# Editing a minibinder against a Streptomyces NUDIX protein

The target, a NUDIX domain-containing protein from Streptomyces: MNTVAVGASAGALVTDEQGRVLLVKPTYKAGWNFPGGRIDVGENPSAACARELREELGLELAVGELMVHAWVLLPDGRAHVYYVFDAGVLAAVRCEAIVLPVDELSEHRFMKPDDIGPDVLPAPACGLWQATLKARTTRRPCYIEEIDLRGER

The starting binder, 69 residues long: MTKEEIADELIRIYQEKGFEAFTKRAREVDDFEAIDIAEIAEEKIEELGIPKSAEVEKILRILKRKNGF

Here is the predicted structure of the unmutated complex.
């Protein structure tokens, strides 16, 4: 019997006091992304999210409720599971305190939700963002399976 | 190029030209194949006796992170 093995990543919705969304720009791939990263052996998803926020932003942020749980099919048919957590509103003084690991993240930006499209967030992140918006509006976590990258190269 | 050939190339670039050159080449690696390439590179690094310094751990982490957040 063959069972699935999946990769897993945890990221965060962080907003400023104007409701703009914090995105980071990796040096090693195109586009922007949520702050976050892969879940390590022995971590639960919320712990991984908190660790990545410390590593990527230099900040201790309270990781709140789950917003998105996504089962994503990669181009080769393998699955990758994504968790997006609400990490809350960041006061201006804390926004000014962000320190990036510049070898891995070249910049950060607080972007208005309406400006965040597929040109900002390549797949699968754009689908995760749409689910995040839905979760914010409904105030309920969003489980999704419709992000399917099979056949993309 | 096969995944093994890409892993060999990345290791060679890192050894000969350093971290910045590695990152530039790694950006061109397919995001969704990069985890497999990282696993191959890690095995080859061990076989070659290359010390697993903080920088070597970083290059492997960058490849592994191309898929994901």
């Amino acid at each position: 019997m063959n069972t699935v093995a999946v990769g897993a990543s945890a990221g965060a919705l962080v907003t400023d006091e104007q409701g703009r969304v914090l995105l980071v720009k990796p040096t090693y791939k195109a586009g922007w992304n949520f702050p976050g990263g892969r879940i390590d052996v022995g971590e639960n998803p919320s712990a991984a999210c908190a660790r990545e926020l410390r590593e990527e932003l230099g900040l201790e942020l309270a990781v709140g409720e789950l917003m998105v749980h996504a089962w994503v099919l990669l181009p080769d048919g393998r699955a990758h599971v994504y968790y997006v957590f609400d990490a809350g509103v960041l006061a201006a003084v804390r926004c000014e305190a962000i320190v990036l690991p510049v070898d891995e993240l070249s910049e950060h930006r607080f972007m208005k939700p309406d400006d965040i499209g597929p040109d900002v967030l390549p797949a699968p992140a754009c689908g995760l963002w749409q689910a995040t918006l839905k979760a914010r509006t409904t105030r309920r976590p969003c489980y999704i399976e419709e992000i399917d990258l099979r056949g993309e190269r | 190029m096969t995944k093994e050939e890409i892993a060999d190339e990345l290791i060679r670039i890192y050894q000969e030209k350093g971290f910045e050159a590695f990152t530039k080449r790694a950006r061109e690696v397919d995001d969704f194949e990069a985890i497999d390439i990282a696993e191959i590179a890690e095995e080859k690094i061990e076989e070659l006796g290359i010390p697993k310094s903080a920088e070597v751990e970083k290059i492997l982490r960058i490849l592994k992170r191309k898929n994901g957040f």

The site on the target includes a pocket lined by Phe34, Tyr82, Val84 and Leu128, a loop spanning Thr27 to Lys29, and a nonpolar patch at Leu74 and Pro75. Its charged residues include Arg38, Arg78, Glu52, Glu56, Asp103 and Glu104.

All structures and binding outcomes here are computed, not measured. Each design is made from the best one so far, called the parent, and compared with it.

## 1. Binder Thr23

The edit is isoleucine in place of Thr23, a second-helix residue that grazes the target's Thr27. The prediction: this edit strengthens binding. Ile23 rests against Thr27, probably because its larger nonpolar side chain closes a gap. This design becomes the parent.

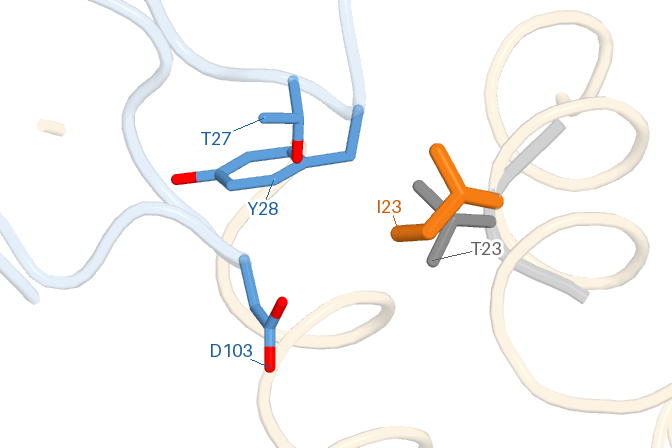
Isoleucine (orange) in place of Thr23 (gray), with the target's Thr27, Tyr28 and Asp103 in blue. Dashes in these pictures mark polar contacts in a single prediction; the text goes by what most predictions agree on, which may be fewer bonds.

## 2. Binder Phe32 and Asn67

This design has valine in place of Phe32, which covers the target's Leu74, Pro75, Pro124 and Leu149, and aspartate in place of Asn67, which hydrogen-bonds to the target's Arg38, His80 and Tyr82. It is expected to fall far short of the parent. Val32 no longer reaches Pro124 or Leu149, while Asp67 gains a salt bridge to Arg38 but leaves His80. Lost nonpolar cover or a partly buried charge could be responsible.

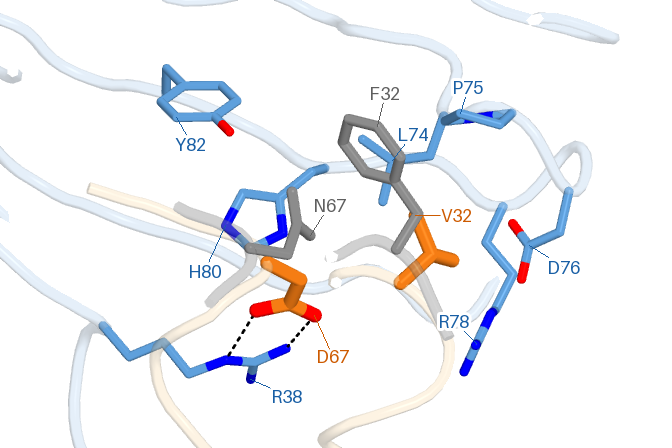
Valine at 32 and aspartate at 67, near the target's Arg38, Leu74, Pro75 and His80.

## 3. Binder Lys64 and Lys66

Here valine stands in place of Lys64, whose backbone bonds to the target's Arg38, and arginine in place of Lys66, which bonds to the target's Tyr28 and Lys29. Calculations indicate that the pair strongly disfavors complex formation. No reliable bound arrangement emerges, so contacts cannot explain the result.

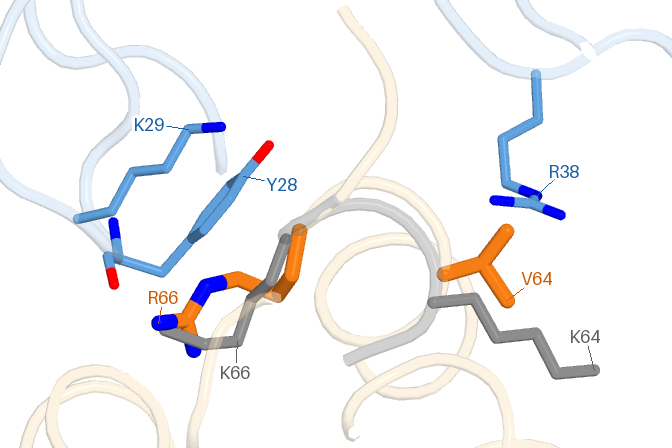
Valine at 64 and arginine at 66, with the target's Tyr28, Lys29 and Arg38.

## 4. Binder Asp36 and Phe69

The edits are glutamate in place of Asp36, which forms a salt bridge with the target's Arg78, and asparagine in place of Phe69, which fills the target's pocket. I read the prediction as a large loss for binding. The binder cannot be placed with confidence. A small polar amide is plausibly a poor substitute for a buried ring, though Glu36 may contribute.

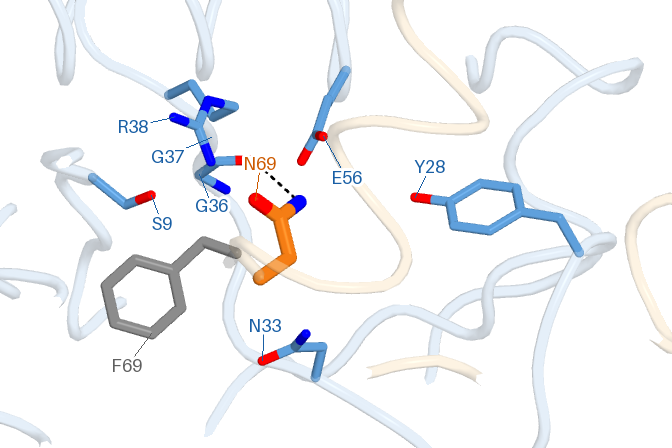
Asparagine at 69, with the target's Ser9, Asn33, Gly36 and Gly37.

## 5. Binder Ile62 and Asn67

This design carries leucine in place of Ile62, which lies against the target's Tyr28 and Glu104, and leucine in place of Asn67, a hydrogen-bonding residue beside the target's Leu74. When both enter the parent, predicted binding improves. Leu62 keeps the same partners, and Leu67 trades hydrogen bonds for packing against Leu74 and His80. That surface may prefer a nonpolar neighbor, although neither edit is tested alone. Both carry forward into the new parent.

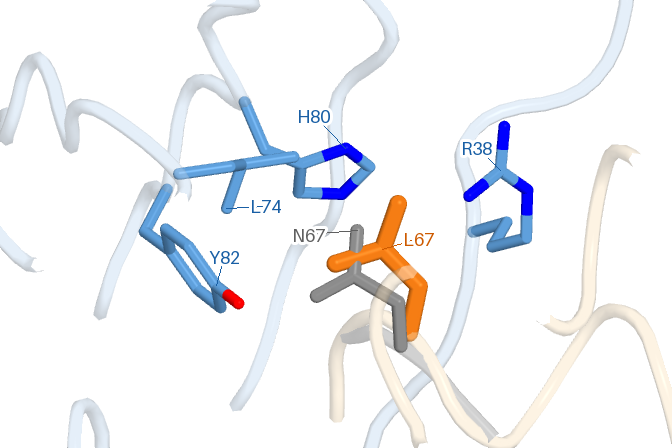
Leucine at 67, with the target's Arg38, Leu74, His80 and Tyr82.

## 6. Binder Leu62 and Lys66

The edits are isoleucine in place of Leu62, beside the target's Tyr28 and Glu104, and aspartate in place of Lys66, which holds the target's Tyr28–Lys29 backbone. This binder is modelled to engage the target much less tightly than the parent. Ile62 keeps its contacts, but Asp66 gives up Tyr28 and bonds to the target's Ser9 and Tyr82. Since earlier parents tolerate Ile62, suspicion falls on the acid near the pocket.

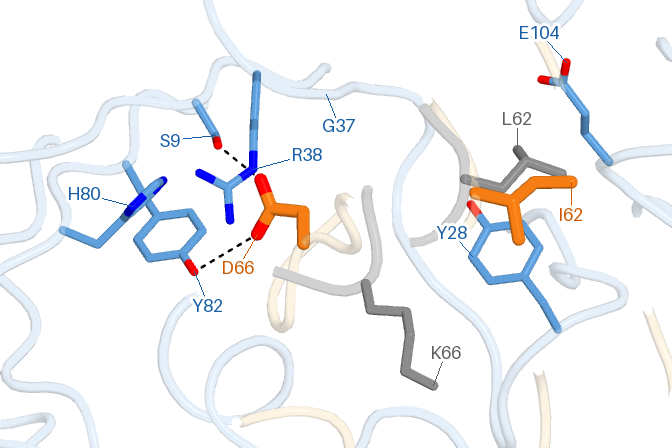
Isoleucine at 62 and aspartate at 66, with the target's Ser9, Tyr28, Tyr82 and Glu104.

## 7. Binder Ala26

The edit is methionine in place of Ala26, which only brushes the target's Tyr28. The forecast: this edit greatly weakens binding. Met26 does pack against Tyr28, while the binder's Lys66 loses its packing on the target's Lys29. Added bulk may disturb the fit around this loop, but the contacts do not settle it.

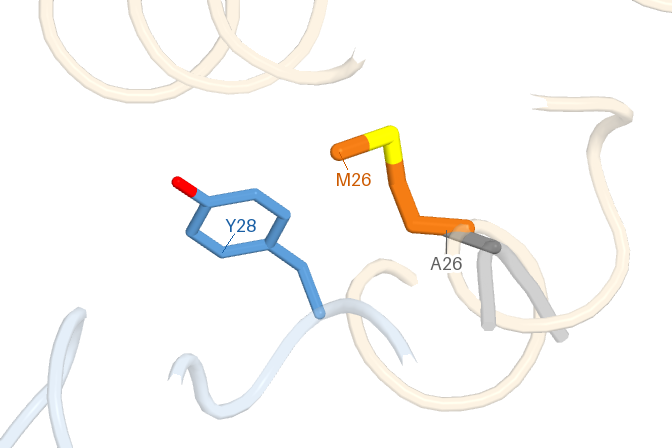
Methionine at 26, beside the target's Tyr28.

## 8. Binder Lys64

This design has arginine in place of Lys64, which in this parent scarcely meets the target's Arg38. It is expected to roughly equal the parent. Arg64 stays just as peripheral, so exchanging one positive side chain for another probably changes little. The parent keeps its lysine.

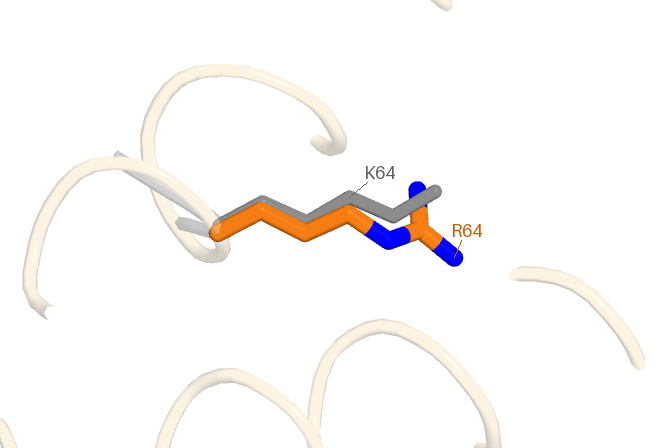
Arginine at 64, with no target residue near enough to draw.

## 9. Binder Arg65

The edit is leucine in place of Arg65, which forms salt bridges with the target's Glu52 and Glu56 and hydrogen bonds with its Tyr28 and Gly36. Calculations indicate that this strongly disfavors the complex. Leu65 touches Tyr28 and the target's Glu104 but makes none of those polar links. The two glutamates likely need a positive partner.

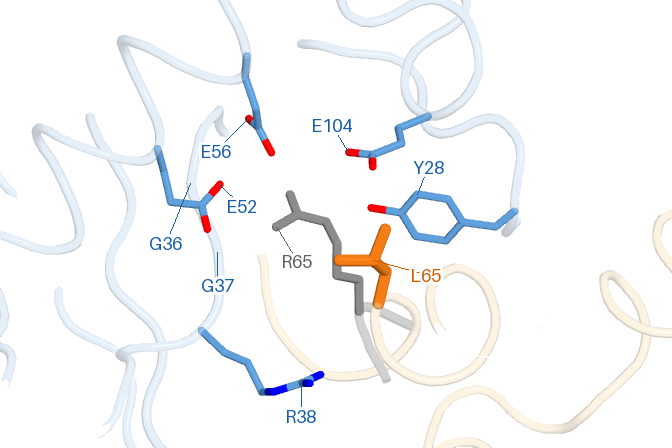
Leucine at 65, with the target's Tyr28, Gly36, Glu52, Glu56 and Glu104.

## 10. Binder Leu62 and Phe69

Here methionine stands in place of Leu62, next to the target's Tyr28 and Glu104, and leucine in place of Phe69, the ring in the pocket. As I see the prediction, this is a major loss. Met62 retains its partners. Leu69 still touches the target's Phe34, Tyr82 and Leu128 but no longer packs on Ser9 to Gly11, Gly36 or Val84. An underfilled pocket is the likelier cause, though the edits are not separated.

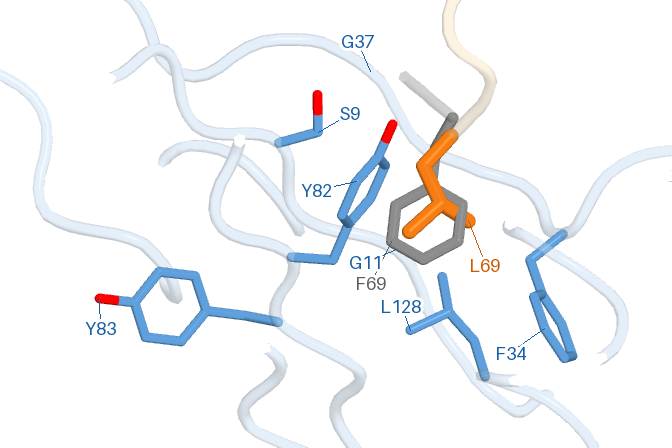
Leucine at 69, with the target's Ser9, Gly11, Phe34, Tyr82 and Leu128.

## 11. Binder Arg27 and Asp36

The edits are alanine in place of Arg27, which lies along the target's Thr27 to Lys29, and glutamate in place of Asp36, the partner of the target's Arg78. With both introduced, predicted binding declines sharply. Ala27 touches only Tyr28 of that loop. Glu36 loses the salt bridge yet remains near the target's like-charged Asp76. Either loss could matter.

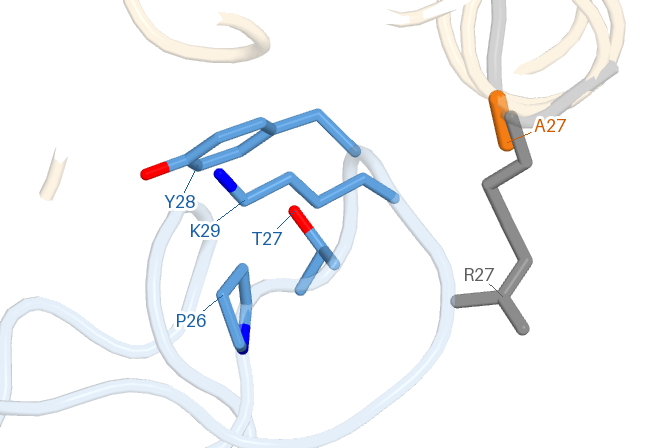
Alanine at 27, with the target's Thr27, Tyr28 and Lys29.

## 12. Binder Asp36 and Leu67

This design has histidine in place of Asp36, paired with the target's Arg78, and arginine in place of Leu67, which rests on the target's Leu74 and His80. It is predicted to bind far less tightly than the parent. His36 replaces the salt bridge with hydrogen bonds to the target's Asp76 and Arg78. Arg67 keeps leucine's partners but brings charge to a largely nonpolar spot. Both changes may be costly.

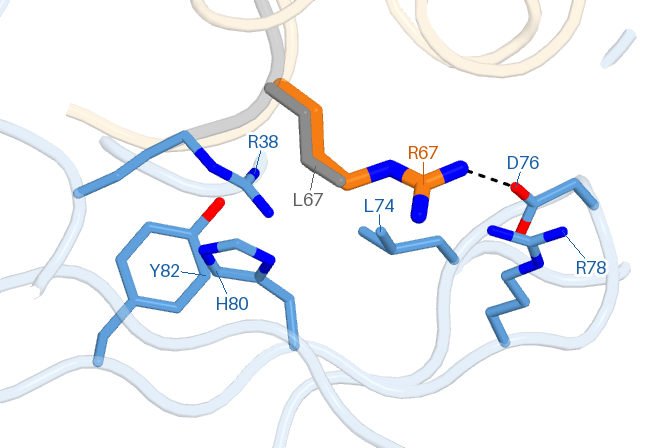
Arginine at 67, with the target's Arg38, Leu74, His80 and Tyr82.

## 13. Binder Asp36 and Arg65

The edits are arginine in place of Asp36, which pairs with the target's Arg78, and valine in place of Arg65, which pairs with its Glu52 and Glu56. The computed verdict: together they severely weaken binding. No dependable complex is found. Removing charge pairs at two separate places is a plausible explanation.

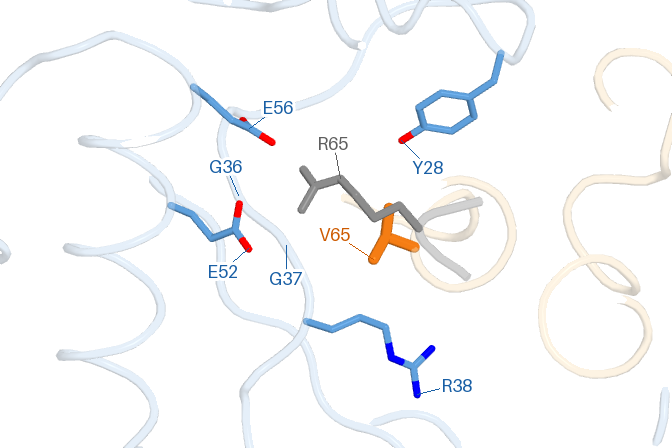
Valine at 65, with the target's Tyr28, Glu52 and Glu56.

## 14. Binder Lys64 and Lys66

This design carries glutamine in place of Lys64, at the fringe near the target's Arg38, and valine in place of Lys66, which grips the target's Tyr28–Lys29 backbone. It is expected to trail the parent by a wide margin. Its position on the target is uncertain, leaving no contacts to interpret. Lys66 makes more contact in the parent, so it may be the greater loss.

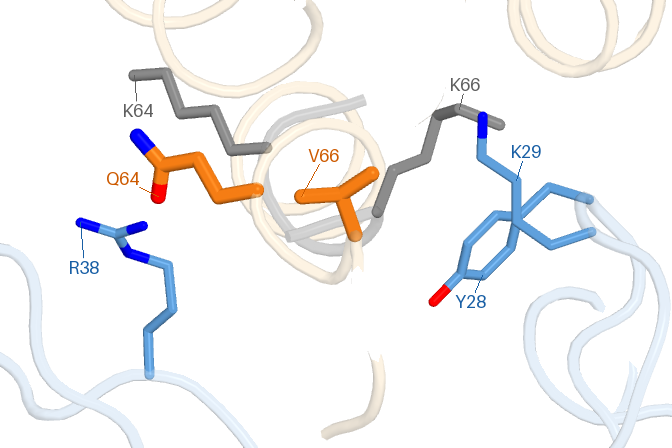
Glutamine at 64 and valine at 66, with the target's Tyr28, Lys29 and Arg38.

## 15. Binder Lys58

The edit is alanine in place of Lys58, a fourth-helix residue forming a salt bridge with the target's Asp103. Calculations indicate that it heavily disfavors complex formation. Ala58 makes no lasting contact, and the binder's Phe19 and Ile23 also lose their packing on the target's Asp103 and Thr27. The salt bridge probably steadies this whole edge of the interface.

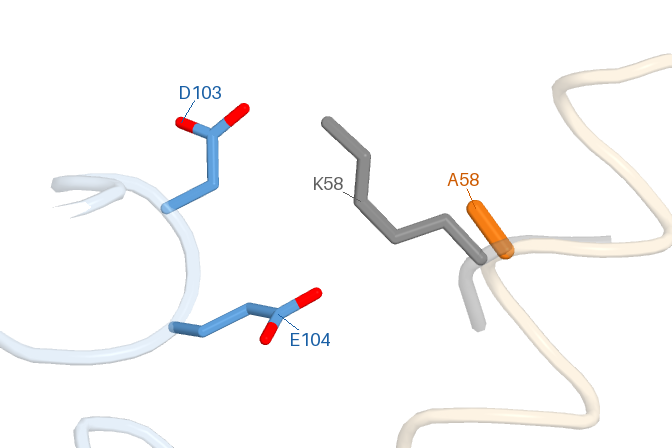
Alanine at 58, with the target's Asp103 and Glu104.

## 16. Binder Phe19 and Ile35

The edits are tryptophan in place of Phe19, which leans on the target's Asp103, and glutamine in place of Ile35, which skims its Arg38 and Arg78. I take the prediction as a loss for binding, though a milder one. Trp19 finds no stable contact, and Gln35 hydrogen-bonds to Arg38. The new bond perhaps fails to repay the lost packing.

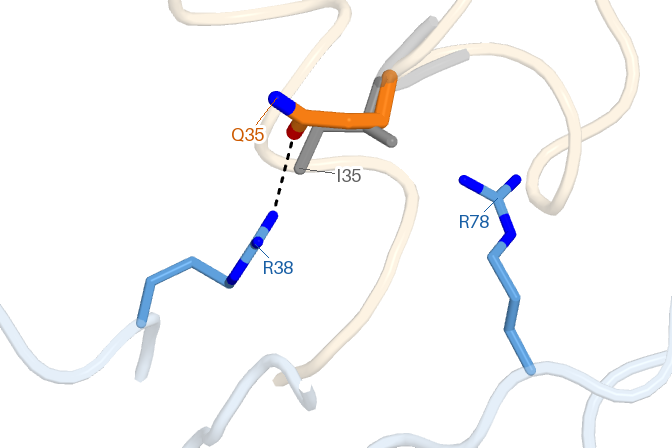
Glutamine at 35, with the target's Arg38 and Arg78.

## 17. Binder Glu20 and Arg65

This design has serine in place of Glu20, which sits near the target's like-charged Asp103, and lysine in place of Arg65, the partner of its Glu52 and Glu56. When both enter the parent, predicted binding improves. Ser20 makes no persistent contact, while Lys65 preserves both salt bridges and the bond to the target's Gly36 backbone. Relieved repulsion or a better-fitting positive group could explain the gain. This design becomes the parent.

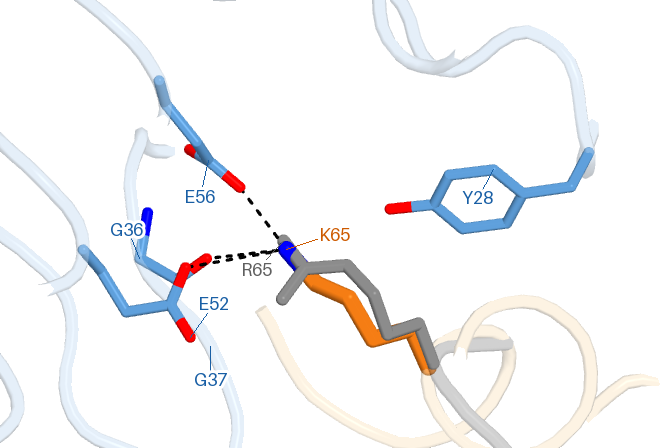
Lysine at 65, with the target's Tyr28, Gly36, Glu52 and Glu56.

## 18. Binder Ala26 and Asp36

The edits are aspartate in place of Ala26, just touching the target's Tyr28, and glycine in place of Asp36, bridged to the target's Arg78. This binder is computed to hold the target much less tightly than the parent. Asp26 adds charge without gaining contact. Gly36 of the binder loses the salt bridge and may also loosen its helix, so either edit could be at fault.

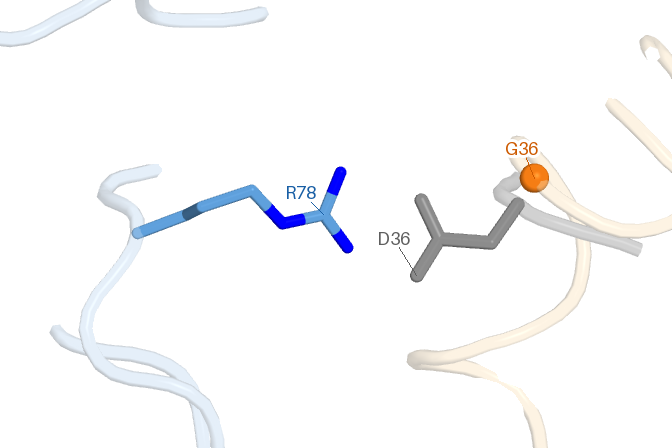
Glycine at 36, with the target's Arg78.

## What this target wants

The best design overall is design 17, predicted to bind far better than the starting binder, with a confidently modelled interface. It carries Ser20, Ile23, Leu62, Lys65 and Leu67.

Its sequence: MTKEEIADELIRIYQEKGFSAFIKRAREVDDFEAIDIAEIAEEKIEELGIPKSAEVEKILRLLKKKLGF

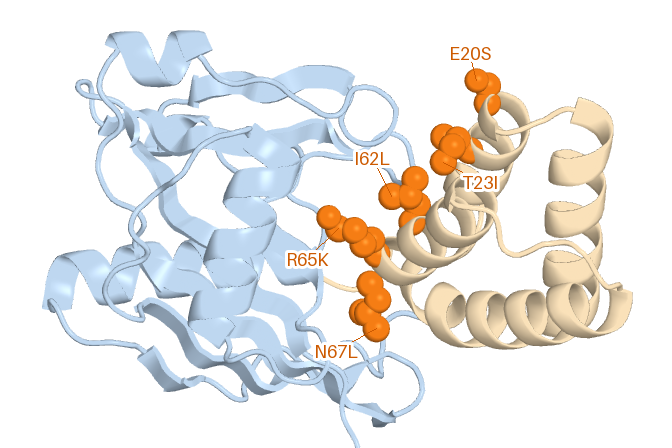
The final complex, with the target pale blue, the binder pale orange and the side chains that differ from the start as orange spheres.

The predictions favor a binder whose C-terminal Phe69 fills the pocket, with Phe32 and Leu67 covering the surface around the target's Leu74, and Ile23 and Leu62 against its Thr27 and Tyr28. They also favor matched charges: a positive residue at binder position 65 for the target's Glu52 and Glu56, Lys58 for its Asp103, and Asp36 for its Arg78. The binder's Arg27 and Lys66 supply long side chains along the target's Tyr28–Lys29 loop.

Single edits argue against a nonpolar residue at binder position 65, alanine at 58 and added bulk at 26, while position 64 accepts lysine or arginine. Paired edits suggest, less firmly, avoiding smaller side chains at 32 and 69, charge at 67, an acid at 20, and replacement of Phe19, Arg27, Asp36 or Lys66.